A lysine on an exposed helix, gripped by binder aspartates, marked the centre of the site on the heavy metal-associated domain protein from Eubacteriales. The binder was an antibody Fv. All structures and binding effects described here were computed, and none was measured.

Target sequence: MKQYNITGMSCAACQARVEKAVSKLPGVSDCSVSLLTNSMGVEGSANSSDIINAVENAGYGASLRGDGQKSKDNTGTFSQSFSEAEEALKDKETPLLKKGL

Starting design: VH: QVQLQESGPGLVKPSQTLSLTCSFSGFSLTDSKVAVGWIRQPSGKGLEWLAHIFYNDDAVYNPSLKSRLTISKDTSKNQVSLKITSVTAADTAVYFCARLASVRPSFDSWGQGTLVTVSS VL: DIQMTQSTSSLSASVGDRVTITCRASQSIGDDLNWYQQKPGKAVKLLIYWASELQSGVPSRFSGSGSGTDYTLTISSLQQEDFATYFCQQDYTDAWTFGQGTKLEIK

In silico complex, binder last:
């Protein structure tokens, strides 16, 4: 699964538009967008440039997320697996997200 | 199995507020990939989308009716409600609630509908 | 506001016929087009999404085609249970609209 940072997304309808655009791509088997972290996880064989282009064509910004390091281009507050990653504190460890069990 | 059921007053007088409730099972509005919406059908006419609501209470309204509509939910009860203010005879219709699959924006499960008549 | 037009309000056919129902959008909507089936006293049923994708549990005799502004729903061999009213609906804008419906009646 590859993670992306998403910009310009402010509501559940926006979340749905991003998910729609990415889910239409050949090779995407699953797409999960989070408003909380301004992020998207994508499963499947689609390449990252096609995924980024699809999000941009839908009217939003996307960038492939780094390996858990803080990024100056990152618009999310915390991202990776709902881990918190503020700019200075967050590269040491990542709390796992609860899945709702 | 997904099921939705509408309940409403049957008869409402002009100028009053119409209140509808959708009770559903087989899914939860904690799921960010679904929403619940309302569609109506006046007698002998086509379908008109009214509104839908997402897991986080974000709502989208039909712009031609937005000033009269309020949609809300109670996630713990699996219920969604719609209010339509200042009703007239033009609001007489069968009212449906339906599940919206937000990734594939389509109403993939519908209730049976409930008739509401606006009559003086 | 995108107007969806189903130019035929009523269509008569016999069991076994191939039936085509048309829908036109007032502007290009790509593949953002859904088809629904309505029978009296029954819940409305989604048939087709993304203009051509068959919903789970829908018989393969139903198919959808089209892009841009002109769309069709085809029933390849009409069955007794297919007599119903059929609606198209666009999801291209946030102001979702339906066609006025095409009633398919027994000849």
């Amino acid at each position: 699964m590859k993670q992306y940072n998403i910009t310009g997304m402010s509501c559940a309808a926006c979340q749905a538009r991003v998910e729609k655009a990415v889910s239409k791509l050949p090779g995407v088997s699953d797409c999960s967008v989070s408003l909380l972290t301004n992020s998207m996880g994508v499963e499947g064989s689609a390449n990252s440039s096609d995924i980024i282009n699809a999000v941009e064509n839908a009217g939003y910004g996307a960038s492939l997320r780094g390996d858990g390091q803080k990024s100056k281009d990152n618009t999310g507050t915390f991202s990776q697996s709902f881990s918190e990653a503020e700019e200075a504190l967050k590269d040491k460890e990542t709390p796992l997200l609860k899945k709702g069990l | 199995q997904v099921q939705l059921q509408e309940s409403g007053p049957g008869l409402v007088k002009p100028s009053q507020t119409l209140s509808l409730t959708c009770s559903f099972s087989g899914f939860s509005l904690t799921d960010s990939k679904v929403a619940v919406g309302w569609i109506r059908q006046p007698s002998g006419k086509g379908l008109e989308w009214l509104a839908h609501i997402f897991y986080n209470d974000d709502a989208v309204y039909n712009p031609s009716l937005k000033s009269r509509l309020t949609i809300s939910k109670d996630t713990s009860k699996n219920q969604v409600s719609l209010k339509i203010t200042s009703v007239t005879a033009a609001d007489t219709a069968v009212y449906f609630c339906a599940r919206l699959a937000s990734v594939r924006p389509s109403f993939d499960s519908w209730g049976q509908g409930t008739l509401v008549t606006v009559s003086s | 506001d995108i107007q969806m037009t189903q130019s035929t309000s009523s269509l008569s056919a016999s069991v076994g016929d191939r039936v085509t129902i048309t829908c036109r959008a007032s502007q290009s909507i790509g593949d953002d087009l859904n088809w629904y089936q309505q029978k009296p006293g029954k819940a409305v049923k989604l048939l087709i999404y993304w203009a051509s994708e068959l919903q789970s549990g829908v018989p393969s005799r139903f198919s959808g085609s089209g892009s841009g502004t002109d769309y069709t729903l085809t029933i390849s061999s009409l069955q007794q249970e297919d007599f119903a009213t059929y609606f198209c609906q666009q999801d291209y804008t946030d102001a979702w609209t339906f066609g006025q419906g095409t009633k398919l009646e027994i000849k």

Numbering is sequential along each chain. Binder residues carry a VH or VL label, and unlabelled residues belong to the target.

At the start, that lysine, K20, formed salt bridges with VL D32 and VL D91. On either side, R17 paired with VL D94, and K24 with VL D31 and VL D32. VH covered C11, A12, A13, Q15 and E19 and reached a strand at D30 and C31.

Introduced into the starting design, VH Y55K produced a large loss in predicted binding. The tyrosine had hydrogen-bonded to Q15, and with lysine the Fv could not be placed reliably. A flexible, charged chain was probably a poor substitute for a ring holding its hydroxyl in position.

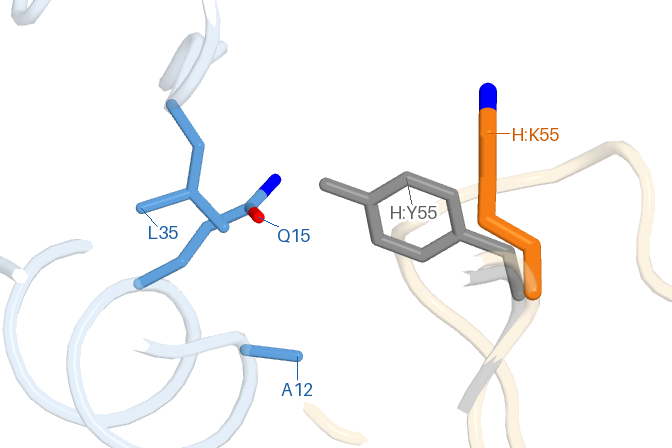
VH Y55K laid onto the earlier pose, with the old side chain gray, the new one orange and target residues A12, Q15 and L35 blue. Each close-up shows one of several predicted models, with close polar atoms joined by dashes; the description keeps to bonds found in a majority of the models.

Relative to the start, VL W50Y/D94Q made the Fv a much poorer predicted binder. The tryptophan had rested against S23 and K24, and the aspartate had paired with R17. No dependable pose emerged, and either the smaller ring or the missing charge could have been responsible.

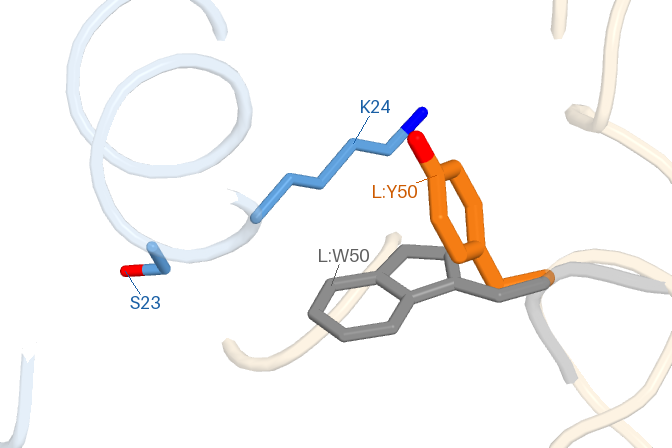
VL W50Y laid onto the earlier pose, beside S23 and K24.

VH S102T strengthened the modelled association and was carried forward. Threonine, like serine, only grazed A16 and E19 from CDR-H3, but VH F54 gained contact with A16. The branched side chain may have steadied the loop, although its own contacts did not explain the gain.

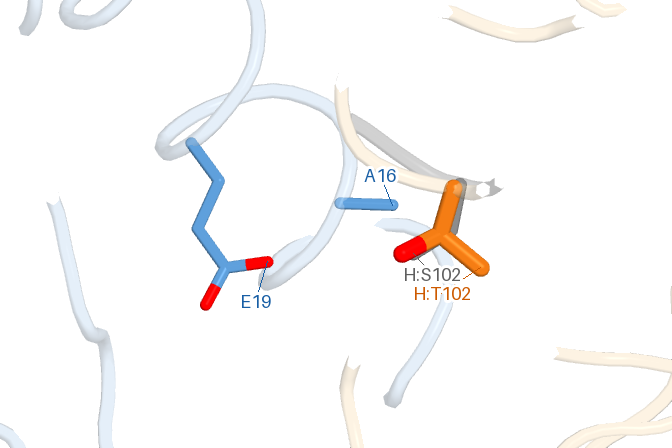
VH S102T beside A16 and E19.

In prediction, VH Y55K/VL D94G seemed to hurt binding badly compared with the best design so far. The partners of Q15 and R17 were both replaced, and the binding mode became uncertain. VH Y55K had been very damaging alone, so this said little about the glycine.

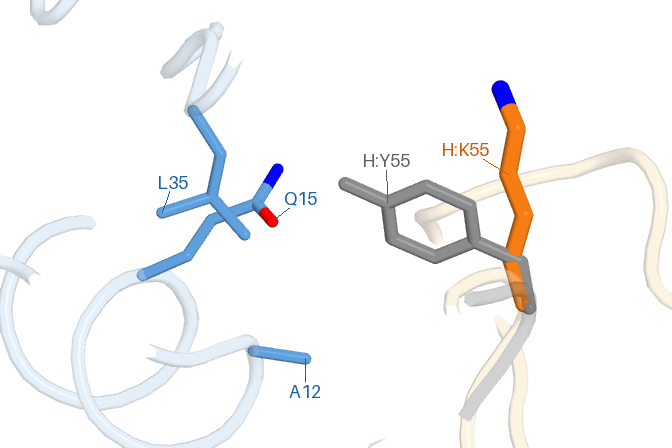
VH Y55K superimposed on the earlier pose, near A12, Q15 and L35.

The model indicated that VH D58N greatly weakened the interface. This CDR-H2 aspartate had lain against C11 and A12 and hydrogen-bonded to the A12 backbone. Asparagine is almost the same size yet gave no reliable pose, suggesting that the backbone at the start of the helix favored a charged acceptor.

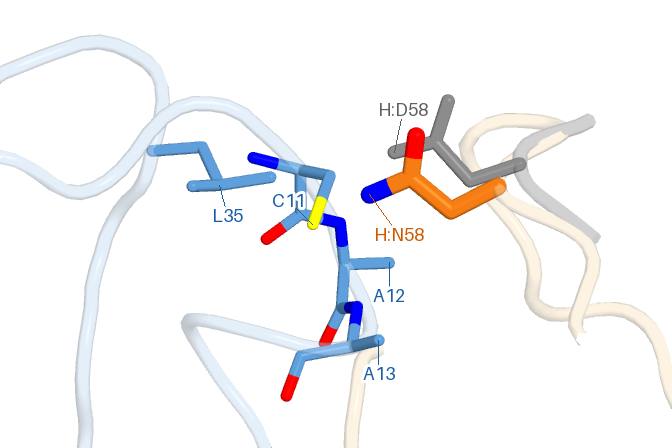
VH D58N laid onto the earlier pose, near C11, A12, A13 and L35.

What VL D94E did, in essence, was leave predicted binding as it was. Glutamate kept the salt bridge to R17, so this CDR-L3 position apparently tolerated extra length when the charge remained. The aspartate was retained.

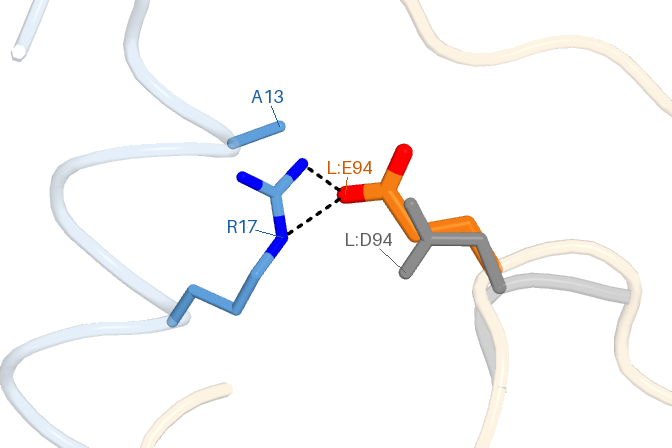
VL D94E beside A13 and R17.

Added to the best design so far, VH F54Y/VL D32E produced a loss in computed binding. Tyrosine covered A12, A13 and A16 as phenylalanine had. Glutamate kept the bridges to K20 and K24 while packing against both, and the VL G30 backbone gained a hydrogen bond to K24. These contacts did not account for the loss, and neither mutation was kept.

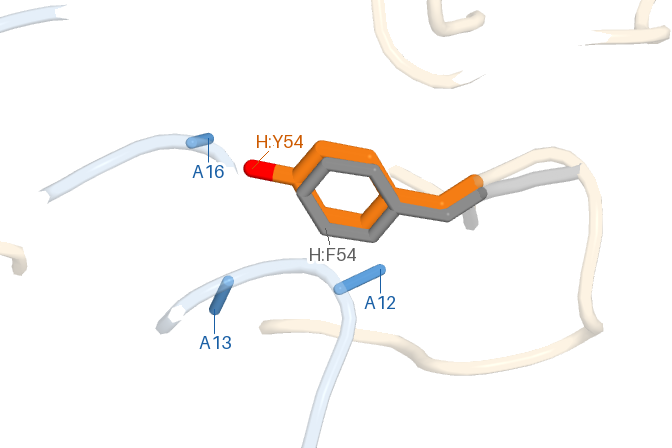
VH F54Y beside A12, A13 and A16.

VL Y92D made the Fv a roughly equivalent predicted binder and was not adopted. Both side chains only brushed K20. An extra acid near this basic patch formed no salt bridge, which may be why it added nothing.

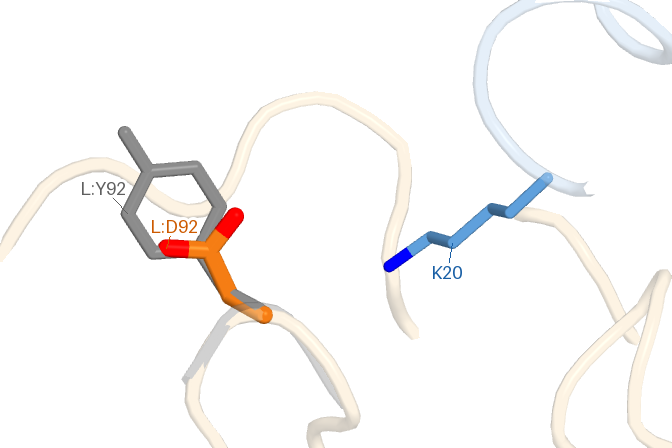
VL Y92D near K20, with the old binder laid onto the new pose.

Relative to the best design so far, VH Y55F/VL D31Y sharply weakened the modelled association. It removed both the hydroxyl available to Q15 and an acid paired with K24. No trustworthy pose remained, and the two costs could not be separated.

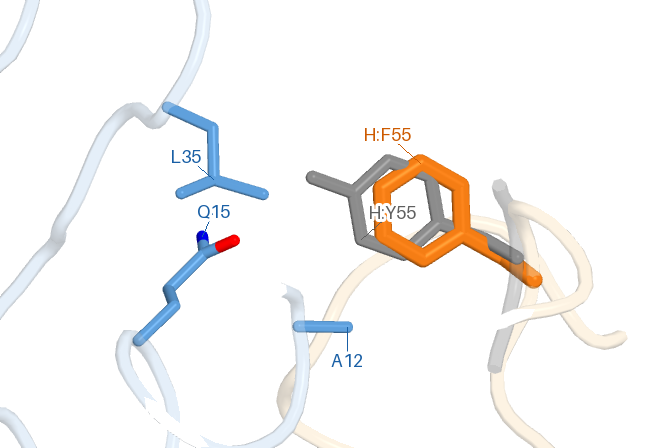
VH Y55F near A12, Q15 and L35.

VH Y55Q/V103I appeared to hurt predicted binding. Isoleucine lay against E19 as valine had, but glutamine lost the bond to Q15 and found no lasting partner. The pose shifted, and VH F54 lost contact with A16. Losing the tyrosine was the likelier cause, though this design did not isolate it.

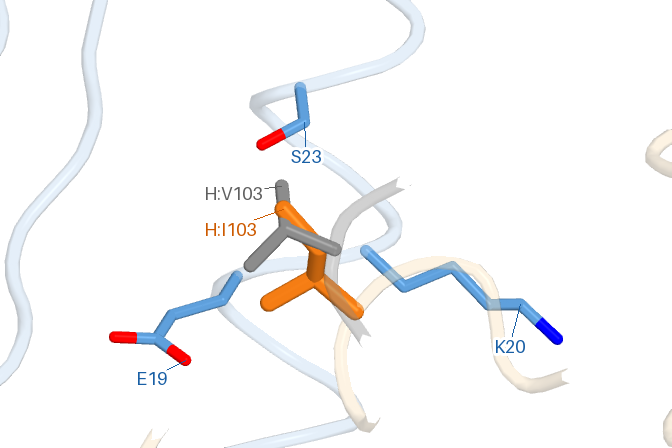
VH V103I beside E19, K20 and S23.

According to the model, VH V103R/VL E53R strengthened the interface, and both mutations were carried forward. Where valine had simply touched E19, VH R103 formed salt bridges with E19 and D30, packed against E19 and C31, and hydrogen-bonded to the C31 backbone, a bond that VH K33 lost. VL position 53 made no steady contact before or after. A long cation reaching the acidic patch was the plausible explanation, but a contribution from VL could not be excluded.

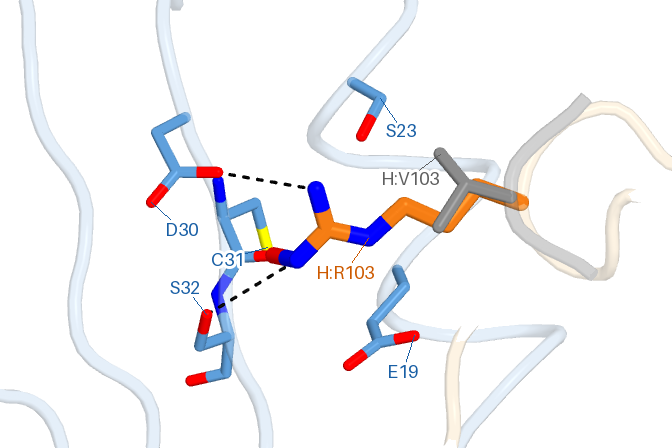
VH V103R among E19, S23, D30, C31 and S32.

What VH S32R/R104P did was reduce predicted binding severely. By then VH S32 only skimmed Q15 and E19, and VH R104 only skimmed K20, yet the variant could not be positioned with confidence. Arginine may have crowded the interface, or proline may have distorted CDR-H3.

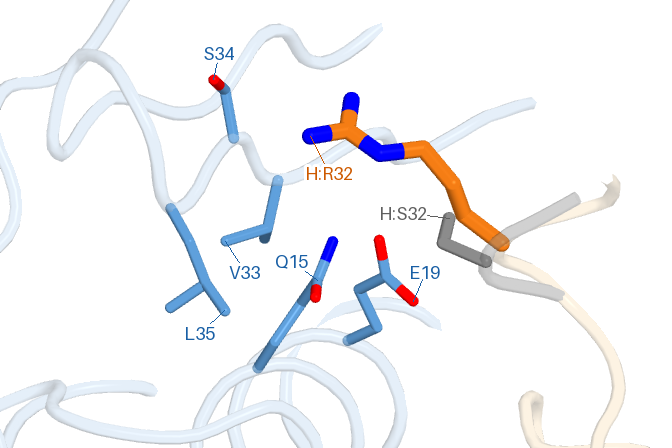
VH S32R laid onto the earlier pose, near Q15, E19, V33, S34 and L35.

Introduced into the best design so far, VL D32W/W50Y produced a large loss in expected binding. A bulky ring replaced the acid bridging K20 and K24, while the ring over S23 and K24 shrank. No reliable pose was found, perhaps because the lysines had lost a shared countercharge.

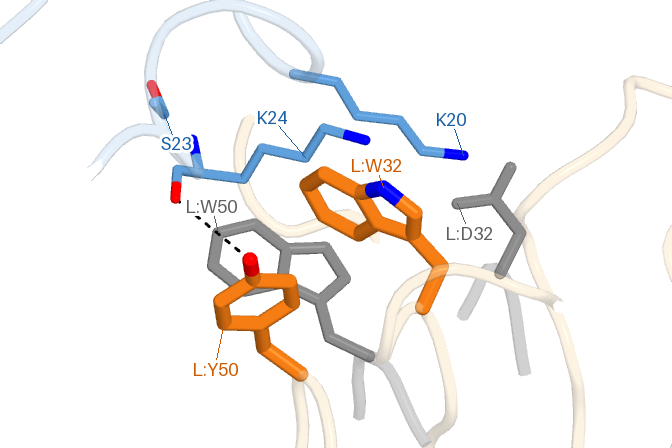
VL D32W/W50Y beside K20, S23 and K24.

VH D58N/VL W50Y made the Fv a far poorer predicted binder. It altered the residues facing C11 and A12 at one end of the helix and S23 and K24 at the other, leaving the pose unresolved. VH D58N had been enough for such a loss earlier, so the cost of VL W50Y remained unknown.

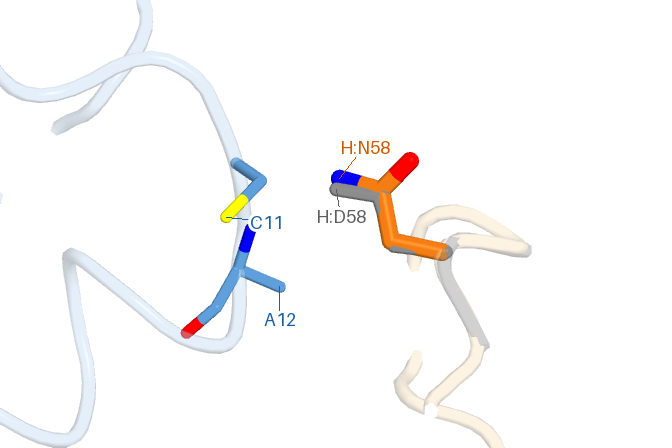
VH D58N superimposed on the earlier pose, beside C11 and A12.

VH P105L/VL W96F strengthened the computed association, and both mutations were kept. Proline had contacted K20, whereas leucine lay against R17 as well. The phenylalanine lightly touched R17, where tryptophan had made no steady contact. The backbones of VL D91 and VL Y92 gained hydrogen bonds to R17, and VL W50 gained contact with K20. In exchange, VL D91 lost its backbone bond to K20 and VH R103 its packing on E19. Together, the mutations may have seated R17 better against CDR-L3.

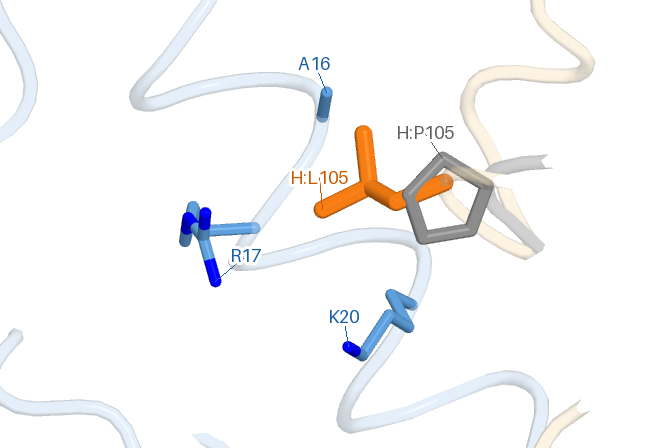
VH P105L beside A16, R17 and K20.

In the model, VH L105R/VL D94F seemed to hurt binding greatly. The leucine against R17 and K20 became a cation, and R17 lost its acidic partner. Charge repulsion was a reasonable inference, but there was no dependable pose to check it against.

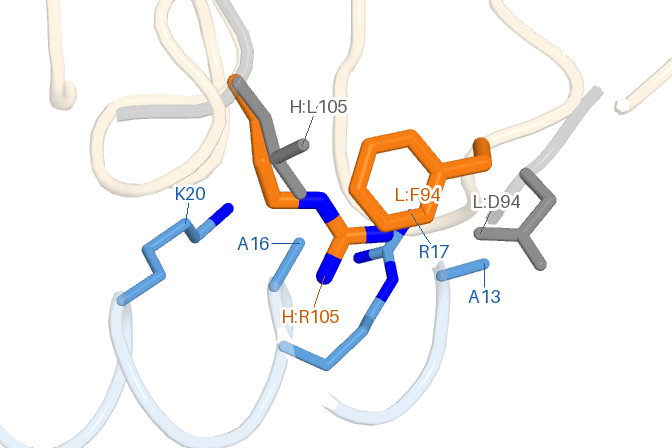
VH L105R/VL D94F laid onto the earlier pose, near A13, A16, R17 and K20.

The model suggested that VH F54Y/R103T left the interface about as strong as before, and the pair was not adopted. Tyrosine preserved the packing on A12 and A13. Threonine gave up the bonds to D30 and C31 and settled against E19. Unless the mutations offset each other, the arginine mattered less here than its contacts implied.

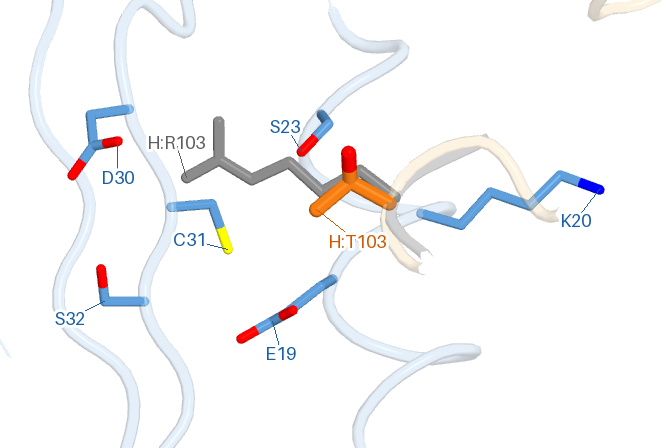
VH R103T among E19, K20, S23, D30, C31 and S32.

The effect of VH T102I/VL D32K was to reduce predicted binding steeply. Isoleucine packed against A16, which threonine had only grazed, and VH R103 gained contact with S23. The lysine, however, lost the bridges to K20 and K24 and put a positive charge beside K24. VL W50 also lost contact with K20, and VL Y92 its backbone bond to R17. The charge reversal was the probable cause, though it was not tested alone.

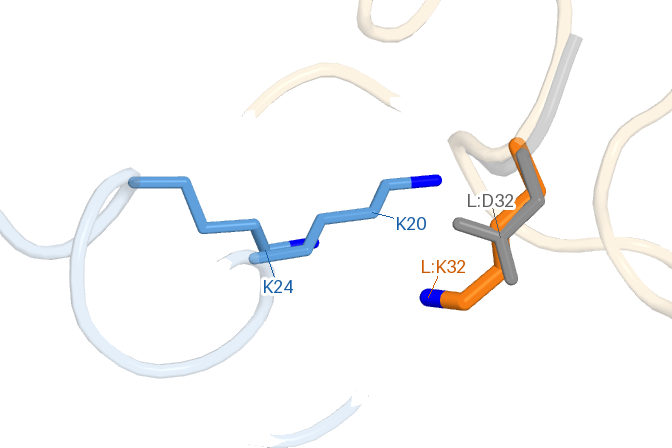
VL D32K beside K20 and K24.

The best design overall carried VH S102T/V103R/P105L and VL E53R/W96F. It had a confidently modelled interface and was predicted to bind far better than the start.

Final design: VH: QVQLQESGPGLVKPSQTLSLTCSFSGFSLTDSKVAVGWIRQPSGKGLEWLAHIFYNDDAVYNPSLKSRLTISKDTSKNQVSLKITSVTAADTAVYFCARLATRRLSFDSWGQGTLVTVSS VL: DIQMTQSTSSLSASVGDRVTITCRASQSIGDDLNWYQQKPGKAVKLLIYWASRLQSGVPSRFSGSGSGTDYTLTISSLQQEDFATYFCQQDYTDAFTFGQGTKLEIK

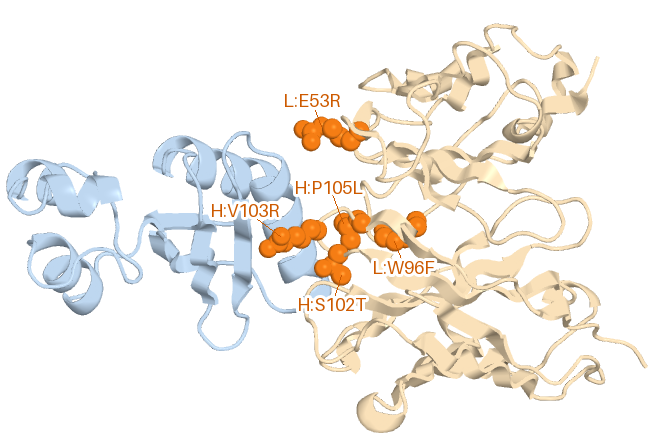
The final complex, with the target pale blue, the binder pale orange and side chains that differ from the start as orange spheres.

The predictions favored acids facing the basic stripe of R17, K20 and K24, supplied by aspartates at VL 31, 32, 91 and 94, with glutamate also acceptable at VL 94. Beside them, they favored leucine at VH 105 together with phenylalanine at VL 96, with the CDR-L3 backbone bonding to R17. Tryptophan remained the safer choice at VL 50, although it was never replaced alone.

Near the start of the helix, the clearest preferences were aspartate at VH 58 for the A12 backbone and tyrosine at VH 55 for Q15. An aromatic ring at VH 54 covered the alanines, and threonine was favored over serine at VH 102. Arginine at VH 103 suited D30 and C31 but appeared replaceable. The predictions argued against replacing VH Y55 or neutralizing VH D58 and, on the evidence of paired mutations, against removing the VL acids that bridged to the basic stripe or placing cations at VL 32 or VH 105.